# Editing a nanobody against a DUF2188 protein

The target is a DUF2188 domain-containing protein from Pseudomonadota: MTRSLLMLRPSYEGWKLMDDGKPVFWFPEKSAALAVANTIAEARHTFSNRPTGVEVESEGKPPERVSTYG

The starting binder is a nanobody: QVQLVESGGALVQPGGSLRLSCAASGFTYILSITRWYRQAPGKEREWVAGIFDDYGDTKYEDSVKGRFTISRDDARNTVYLQMNSLKPEDTAVYYCAKQIIGISRQLYSYWGQGTQVTVSS

In silico complex, binder last:
Amino acid sequence: MTRSLLMLRPSYEGWKLMDDGKPVFWFPEKSAALAVANTIAEARHTFSNRPTGVEVESEGKPPERVSTYG
Amino acid sequence: QVQLVESGGALVQPGGSLRLSCAASGFTYILSITRWYRQAPGKEREWVAGIFDDYGDTKYEDSVKGRFTISRDDARNTVYLQMNSLKPEDTAVYYCAKQIIGISRQLYSYWGQGTQVTVSS
Repeated sequence: MTRSLLMLRPSYEGWKLMDDGKPVFWFPEKSAALAVANTIAEARHTFSNRPTGVEVESEGKPPERVSTYG
Repeated sequence: QVQLVESGGALVQPGGSLRLSCAASGFTYILSITRWYRQAPGKEREWVAGIFDDYGDTKYEDSVKGRFTISRDDARNTVYLQMNSLKPEDTAVYYCAKQIIGISRQLYSYWGQGTQVTVSS
């Protein structure tokens, strides 16, 4: 199974969670977005044996990997 | 308002089977993880099995693999633990716990009150 990726993208005064390229949730606060992303990523690794990363986009910079599960 | 209720615990002989239920009511959520734990008297609570509703994947603690099966019934909002080939060491209070991502994108965790399983000795 290929590595799964959750990405937080800045969007209209908040954060959009991208799930392997598909937008799934929007959050007003980065910390809430990170908490949900890490929960999903950890569960995917634990239950689905899918290596899953969490990355954060910043304008004008490459995405930063902030968590890796598996 | 929000409630998890375990049921199905009973006294059974070694080699017997039971099906535990974790019925959820009053929940609205986008995604959930449901886990079964057990605790024997004088021992630490231990994880037994879990199901993640993303794709429905399951995972089991090694001592129960091949004997226990976790499943869900979305129409009844209930998660089951089918326990086969029961052994005296499976004797414990069994708890379900549910972690959810709510409609407002918040994380919540809930526990049931437990159901007693006794494998005769």

The site combines a largely hydrophobic helix face, running from target Ala35 to Ser48 and including the charged Arg44, with the strand residues Phe25 and Phe27. Numbering is sequential along each chain, without an antibody scheme, and residues belong to the binder unless marked as the target's. Every binding outcome and structure here comes from computation rather than measurement.

Each step edits the parent sequence, the best design so far, and only edits that improve on it are carried forward.

## The three loops along the helix

Step 1 combines Ile30Arg, Asp57Gly and Leu107Trp, which together are predicted to benefit binding. Arg30 loses isoleucine's contact with target Phe25, Gly57 gives up a hydrogen bond to target Ser48, and Trp107 keeps target Ala35 but leaves Val36 and Thr39. Gains elsewhere may compensate: Leu31 reaches target Phe25, and Tyr55 settles against target Arg44 and Arg50. This becomes the parent sequence.

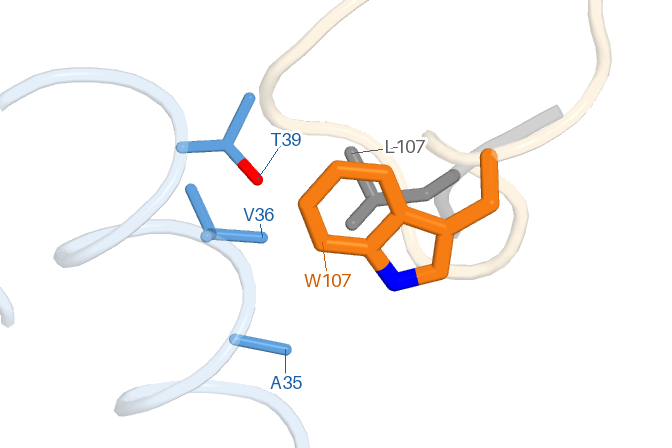
Leu107Trp beside target Ala35, Val36 and Thr39, with the old side chain gray, the new one orange and target residues blue. The close-ups each come from a single predicted structure, whose polar contacts are dashed; the discussion ignores those that don't recur across predictions.

In step 2, the variant with Gly50Ala, Ile51Asp, Tyr55His and Ile101Asp is predicted to have sharply lower affinity. No reliable complex emerges. Ile101 rests on target Thr39 and Ile40 in the parent sequence, so the cost of burying a charge there is one plausible cause.

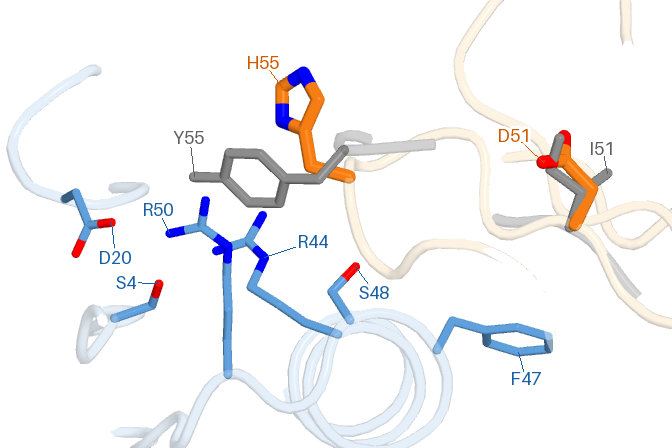
Tyr55His and Ile51Asp laid onto the parent pose, near target Arg44, Phe47 and Arg50.

Relative to the parent sequence, step 3's Leu31Arg, Tyr55Phe, Gly57Leu and Gly102Arg greatly weaken the modelled association. The binder's placement is uncertain, but both arginines would bring charge to an oily patch, where Leu31 meets target Phe25 and Ile40 and Gly102 skims target Phe25 and Val36.

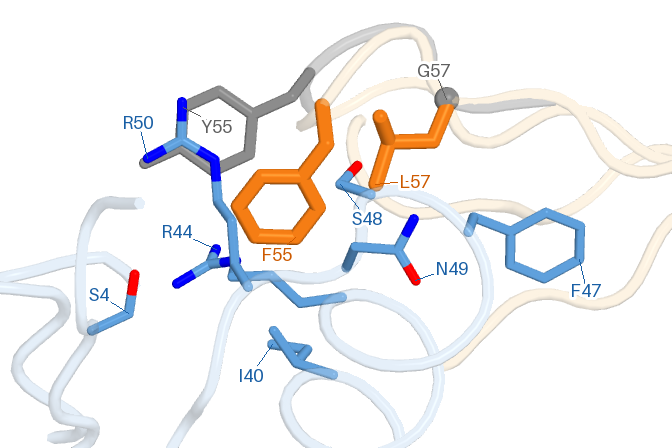
Tyr55Phe and Gly57Leu laid onto the parent pose, near target Arg44, Phe47 and Ser48.

Step 4, with Leu31Ile, Gly50Trp, Lys59Tyr and Trp107Phe, is expected to lose heavily on binding. It gives no dependable structure. Tryptophan may crowd target Phe47, which Gly50 only grazes, while tyrosine could disturb the fit that Lys59 has against target Thr46 and Phe47.

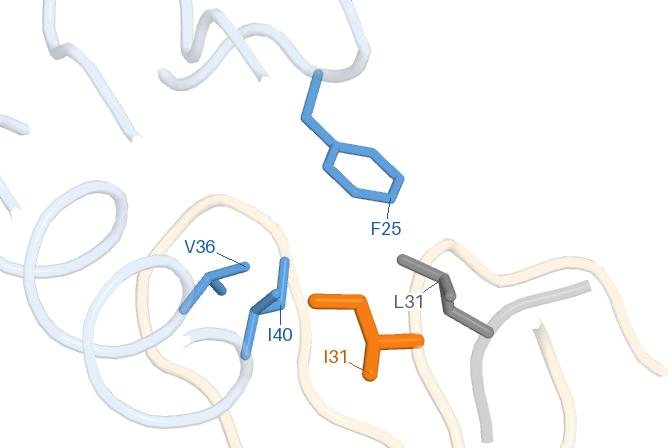
Leu31Ile laid onto the parent pose, near target Phe25, Val36 and Ile40.

Carrying Gly50Phe, Ile51Ser, Gly102Ala and Ile103Val, the binder of step 5 is predicted to attach far less firmly. Its contacts cannot be assigned. Ile103 has no lasting target contact to lose, so suspicion falls more on the other edits, including another large ring near target Phe47.

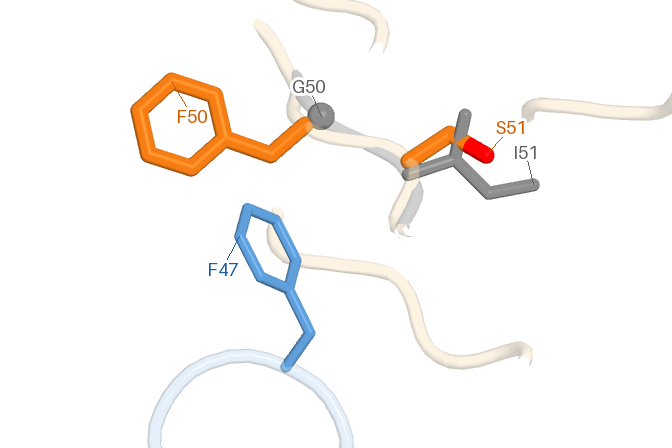
Gly50Phe and Ile51Ser laid onto the parent pose, beside target Phe47.

## CDR3 and the target's strand

Step 6 makes Gly102Thr, Ile103Leu and Arg105Gly, giving a worse predicted binder than the parent sequence. Thr102 and Leu103 make only glancing contacts, while the Gly105 backbone gains a hydrogen bond to target Thr39. Other hydrogen bonds appear too, but Ile33 leaves target Ala43, Phe52 leaves target Ile40 and Gln106 leaves target Val36. The lost packing may outweigh the gains.

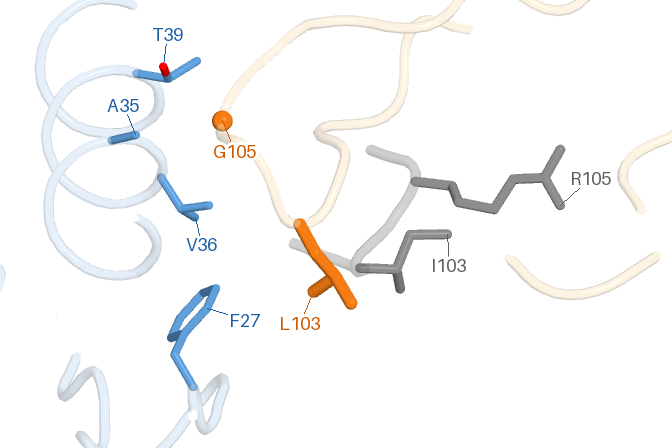
Arg105Gly and Ile103Leu near target Phe27, Val36 and Thr39, with the old binder laid onto the new pose.

In step 7, Tyr55Gly, Gly56Ser, Gly102Thr and Trp107Ile are computed to be detrimental to binding. The nanobody docks differently: position 55 loses target Arg44 and Arg50, Ser56 hydrogen-bonds to target Lys16, and position 107 moves from target Ala35 to Trp26 and Pro28. Such a rearrangement obscures each side chain's effect.

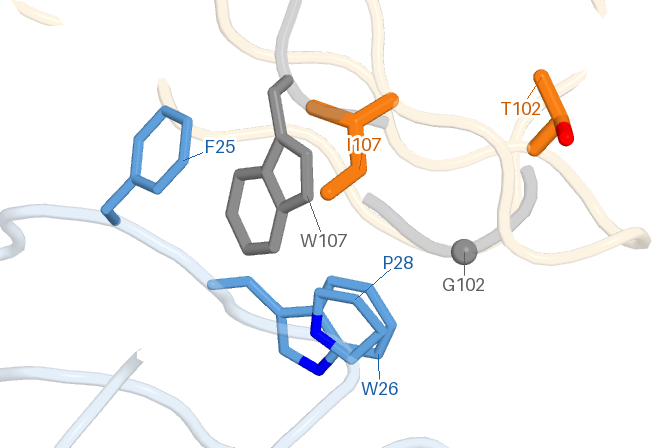
Trp107Ile and Gly102Thr near target Phe25, Trp26 and Pro28, with the old binder laid onto the new pose.

## The helix face from target Ala35 to Phe47

Step 8's variant, with Ile33Phe, Ile51Val, Asp54Tyr and Gly57Lys, is modelled as strongly affinity-lowering. No bound arrangement is trustworthy. Tyrosine cannot reproduce the salt bridge from Asp54 to target Arg44, and phenylalanine may overfill Ile33's place against target Ala43 and Phe47.

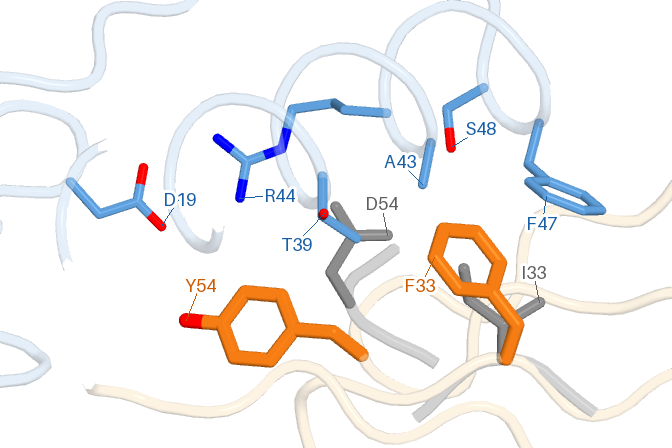
Ile33Phe and Asp54Tyr laid onto the parent pose, near target Ala43, Arg44 and Phe47.

In step 9, Phe52Glu and Ile101Val markedly weaken the predicted association. The complex is unresolved, but Phe52 normally sits centrally, among target Ile40, Ala43, Arg44 and Phe47. Glutamate probably cannot replace that broad nonpolar surface, even with an arginine nearby. Valine also shortens the reach toward target Thr39 and Ile40.

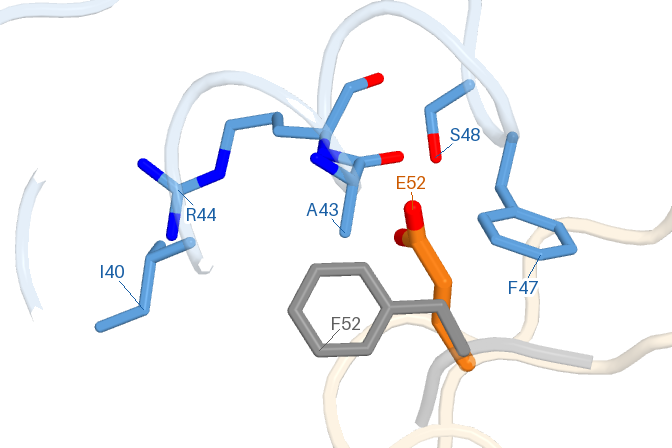
Phe52Glu laid onto the parent pose, among target Ile40, Ala43, Arg44 and Phe47.

Step 10, with Arg105Gly and Trp107Ile, is expected to win on binding against the parent sequence. Arg105 has no stable target partner, whereas Gly105 brushes target Phe25, Phe27 and Val36. Ile107 keeps target Ala35 and adds Val36, and Ile101 trades target Thr39 for Phe25 and Val36. Smaller residues may let CDR3 seat more closely. Both edits appeared separately in the unfavorable steps 6 and 7, so a poor combination need not condemn its members. The pair is carried forward.

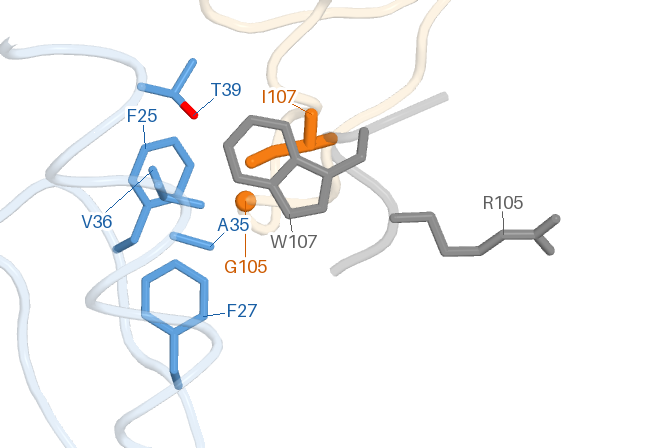
Trp107Ile and Arg105Gly beside target Phe25, Phe27, Ala35 and Val36.

With Tyr55Gln, Gly57Gln and Lys59Trp, the binder of step 11 is predicted to hold much less firmly. No clear binding mode remains. The edits remove a ring lying against target Arg44, Ser48 and Arg50 and add bulk around target Thr46 and Phe47, either of which could be costly.

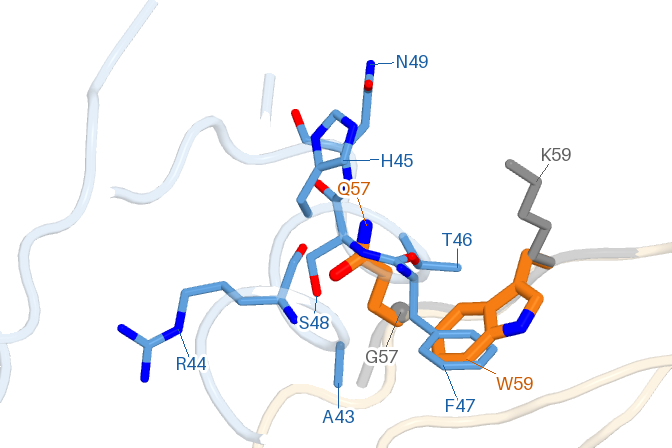
Lys59Trp and Gly57Gln laid onto the parent pose, near target Thr46, Phe47 and Ser48.

Step 12 pairs Gly50Phe with Asp54Gly and yields a far worse predicted binder. It cannot be placed reliably. Crowding at target Phe47 and removal of the salt bridge to target Arg44 are both reasonable explanations, which this pair cannot separate.

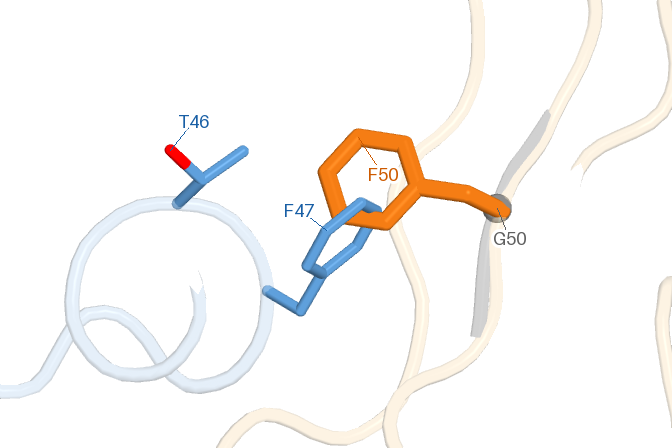
Gly50Phe laid onto the parent pose, beside target Thr46 and Phe47.

In step 13, Phe52His and Ile103Leu are computed to be highly detrimental to binding. Again the geometry is uncertain. Ile103 only skims target Phe25, making the central position 52 the likelier cause. Histidine is aromatic but, like glutamate, may be too polar for the surface between target Ile40 and Phe47.

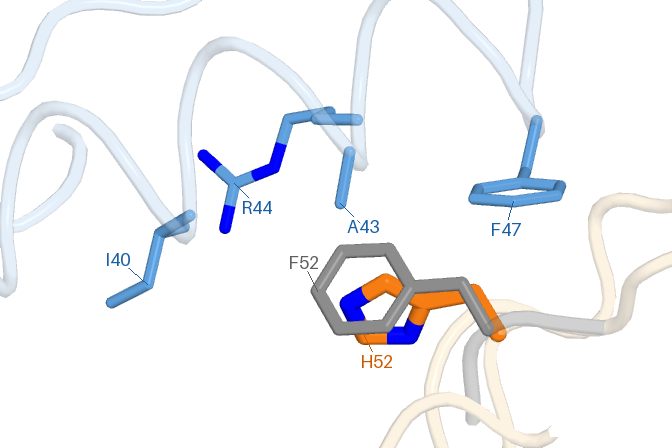
Phe52His laid onto the parent pose, among target Ile40, Ala43, Arg44 and Phe47.

## The CDR2 tip and the edges of the site

Step 14's variant, with Asp54Glu, Tyr55Gly, Gly57Ala and Ser104Arg, is modelled as roughly affinity-preserving. Glu54 keeps the salt bridge and also lies along target Arg44, while Ala57 sits more fully on target Phe47 and Ser48. These gains may offset losing Tyr55's contacts and a backbone hydrogen bond between Thr58 and target Phe47. Arg104, like serine, merely grazes target Phe25 and Phe27. The parent sequence stays.

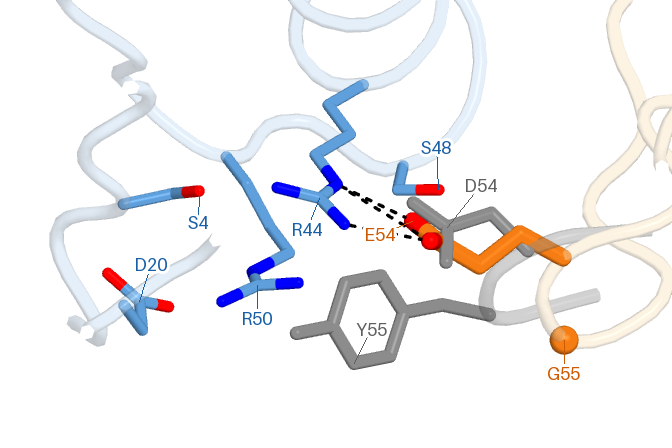
Asp54Glu and Tyr55Gly beside target Arg44, Ser48 and Arg50.

In step 15, Gly50Leu and Tyr55Gln weaken the predicted association. The binder shifts, taking position 50 from target Phe47 to Pro28, and Gln55 retains none of tyrosine's contacts. The original arrangement may lack room for a side chain at position 50.

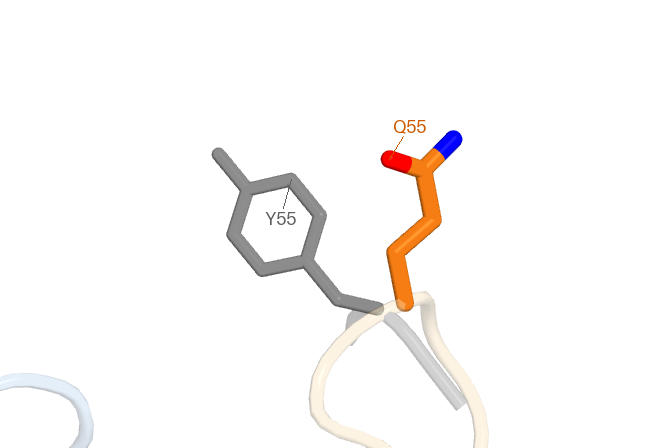
Tyr55Gln with the old binder laid onto the new pose and no target residue near enough to draw.

Step 16, with Arg35Trp, Asp54Glu, Tyr55Glu and Ser104Leu, is expected to lose on binding by a wide margin. There is no credible complex to inspect. Glu54 is tolerated in step 14, so tryptophan near target Phe47 is a likelier suspect, although the contacts do not settle the cause.

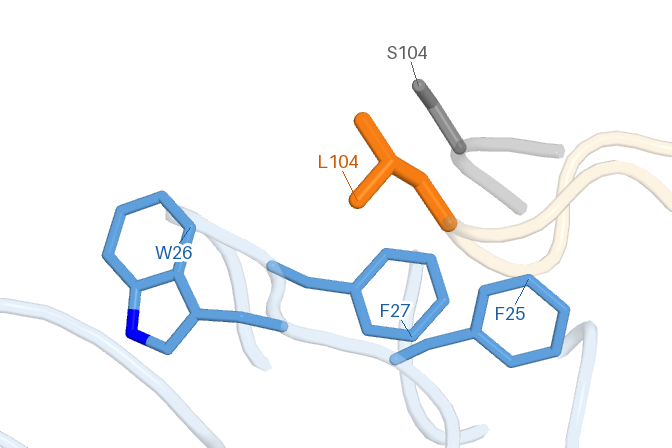
Ser104Leu laid onto the parent pose, near target Phe25, Trp26 and Phe27.

Carrying Lys59Met and Ser104Trp, the binder of step 17 is predicted to attach far more loosely. Its position is undefined. Methionine resembles the lysine stem lying against target Thr46 and Phe47 but lacks its charged tip, and tryptophan may be too bulky beside target Phe25 and Phe27.

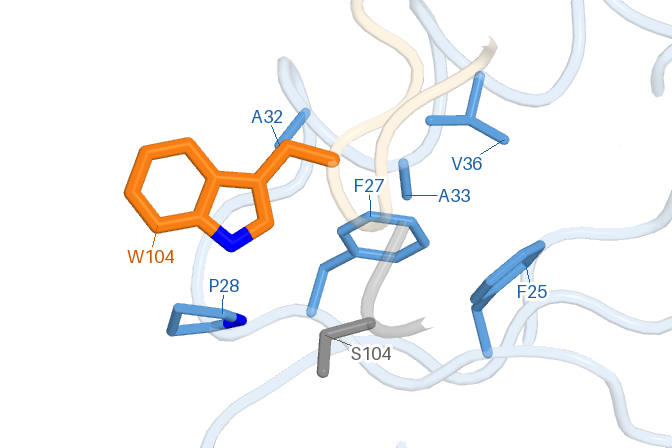
Ser104Trp laid onto the parent pose, near target Phe25, Phe27 and Val36.

Step 18 makes Thr34Asp, Asp54Glu, Tyr55Asp and Gly102Thr, giving a better predicted binder than the parent sequence. Glu54 keeps the salt bridge to target Arg44, despite approaching the like charge of target Asp19. Asp55 exchanges tyrosine's packing for a hydrogen bond to target Ser48. Position 34 still has no persistent target contact, and position 102 still brushes target Phe25. Elsewhere, Arg30 gains target Val24 and Ile101 regains target Thr39. No edit can take sole credit, and all four are carried forward.

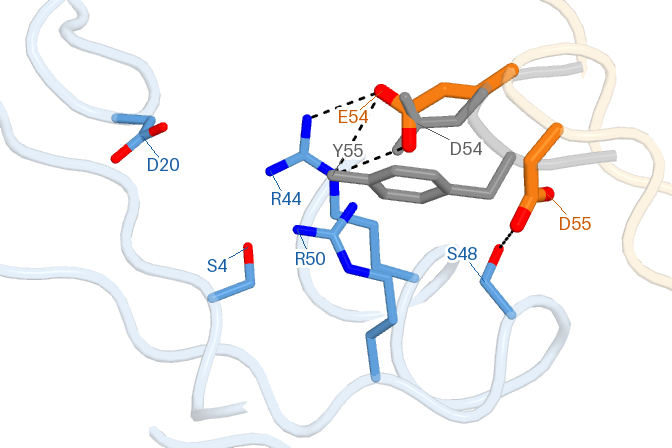
Tyr55Asp and Asp54Glu beside target Arg44, Ser48 and Arg50.

In step 19, Asp55Gly and Gly57Ala are predicted to be detrimental to binding. Ala57 rests against target Phe47 and Ser48, but the hydrogen bonds from Asp55 to target Ser48 and from the Thr58 backbone to target Phe47 disappear. Step 14 also loses the backbone bond yet ties, which suggests that Asp55 matters here.

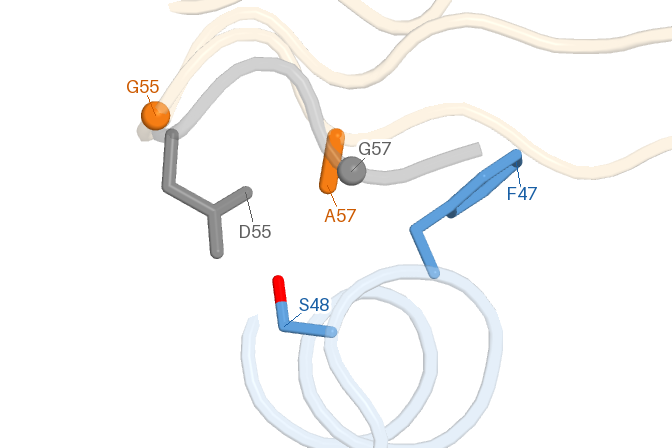
Gly57Ala and Asp55Gly beside target Phe47 and Ser48.

## The whole interface

The best design overall is that of step 18: QVQLVESGGALVQPGGSLRLSCAASGFTYRLSIDRWYRQAPGKEREWVAGIFDEDGGTKYEDSVKGRFTISRDDARNTVYLQMNSLKPEDTAVYYCAKQIITISGQIYSYWGQGTQVTVSS

It differs from the start by Ile30Arg, Thr34Asp, Asp54Glu, Tyr55Asp, Asp57Gly, Gly102Thr, Arg105Gly and Leu107Ile. Its predicted binding is far better than the start's, with moderate confidence in the modelled interface.

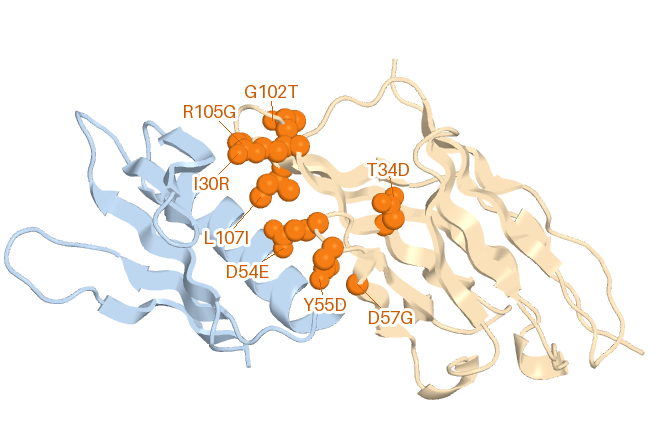
The final complex, with the target pale blue, the binder pale orange and side chains that differ from the start as orange spheres.

The predictions favor a hydrophobic center: Phe52 and Ile33 against target Ala43 and Phe47, Leu31 and Ile101 against target Ile40, and Ile107 against target Ala35 and Val36, with a small Gly105 nearby. Ile101 also links the helix to target Phe25.

Around this center they favor an acid at position 54 for target Arg44, Asp55 for target Ser48, and Lys59 along target Thr46 and Phe47. Arg30 and the Thr58 backbone add hydrogen bonds to the target backbone at Val24 and Phe47, respectively.

They disfavor polar replacements for Phe52, charge at positions 31 or 101, loss of the acid at 54, and the replacements tried for Gly50, Ile51 and Lys59. Because every step changes several residues, each of these preferences remains an inference.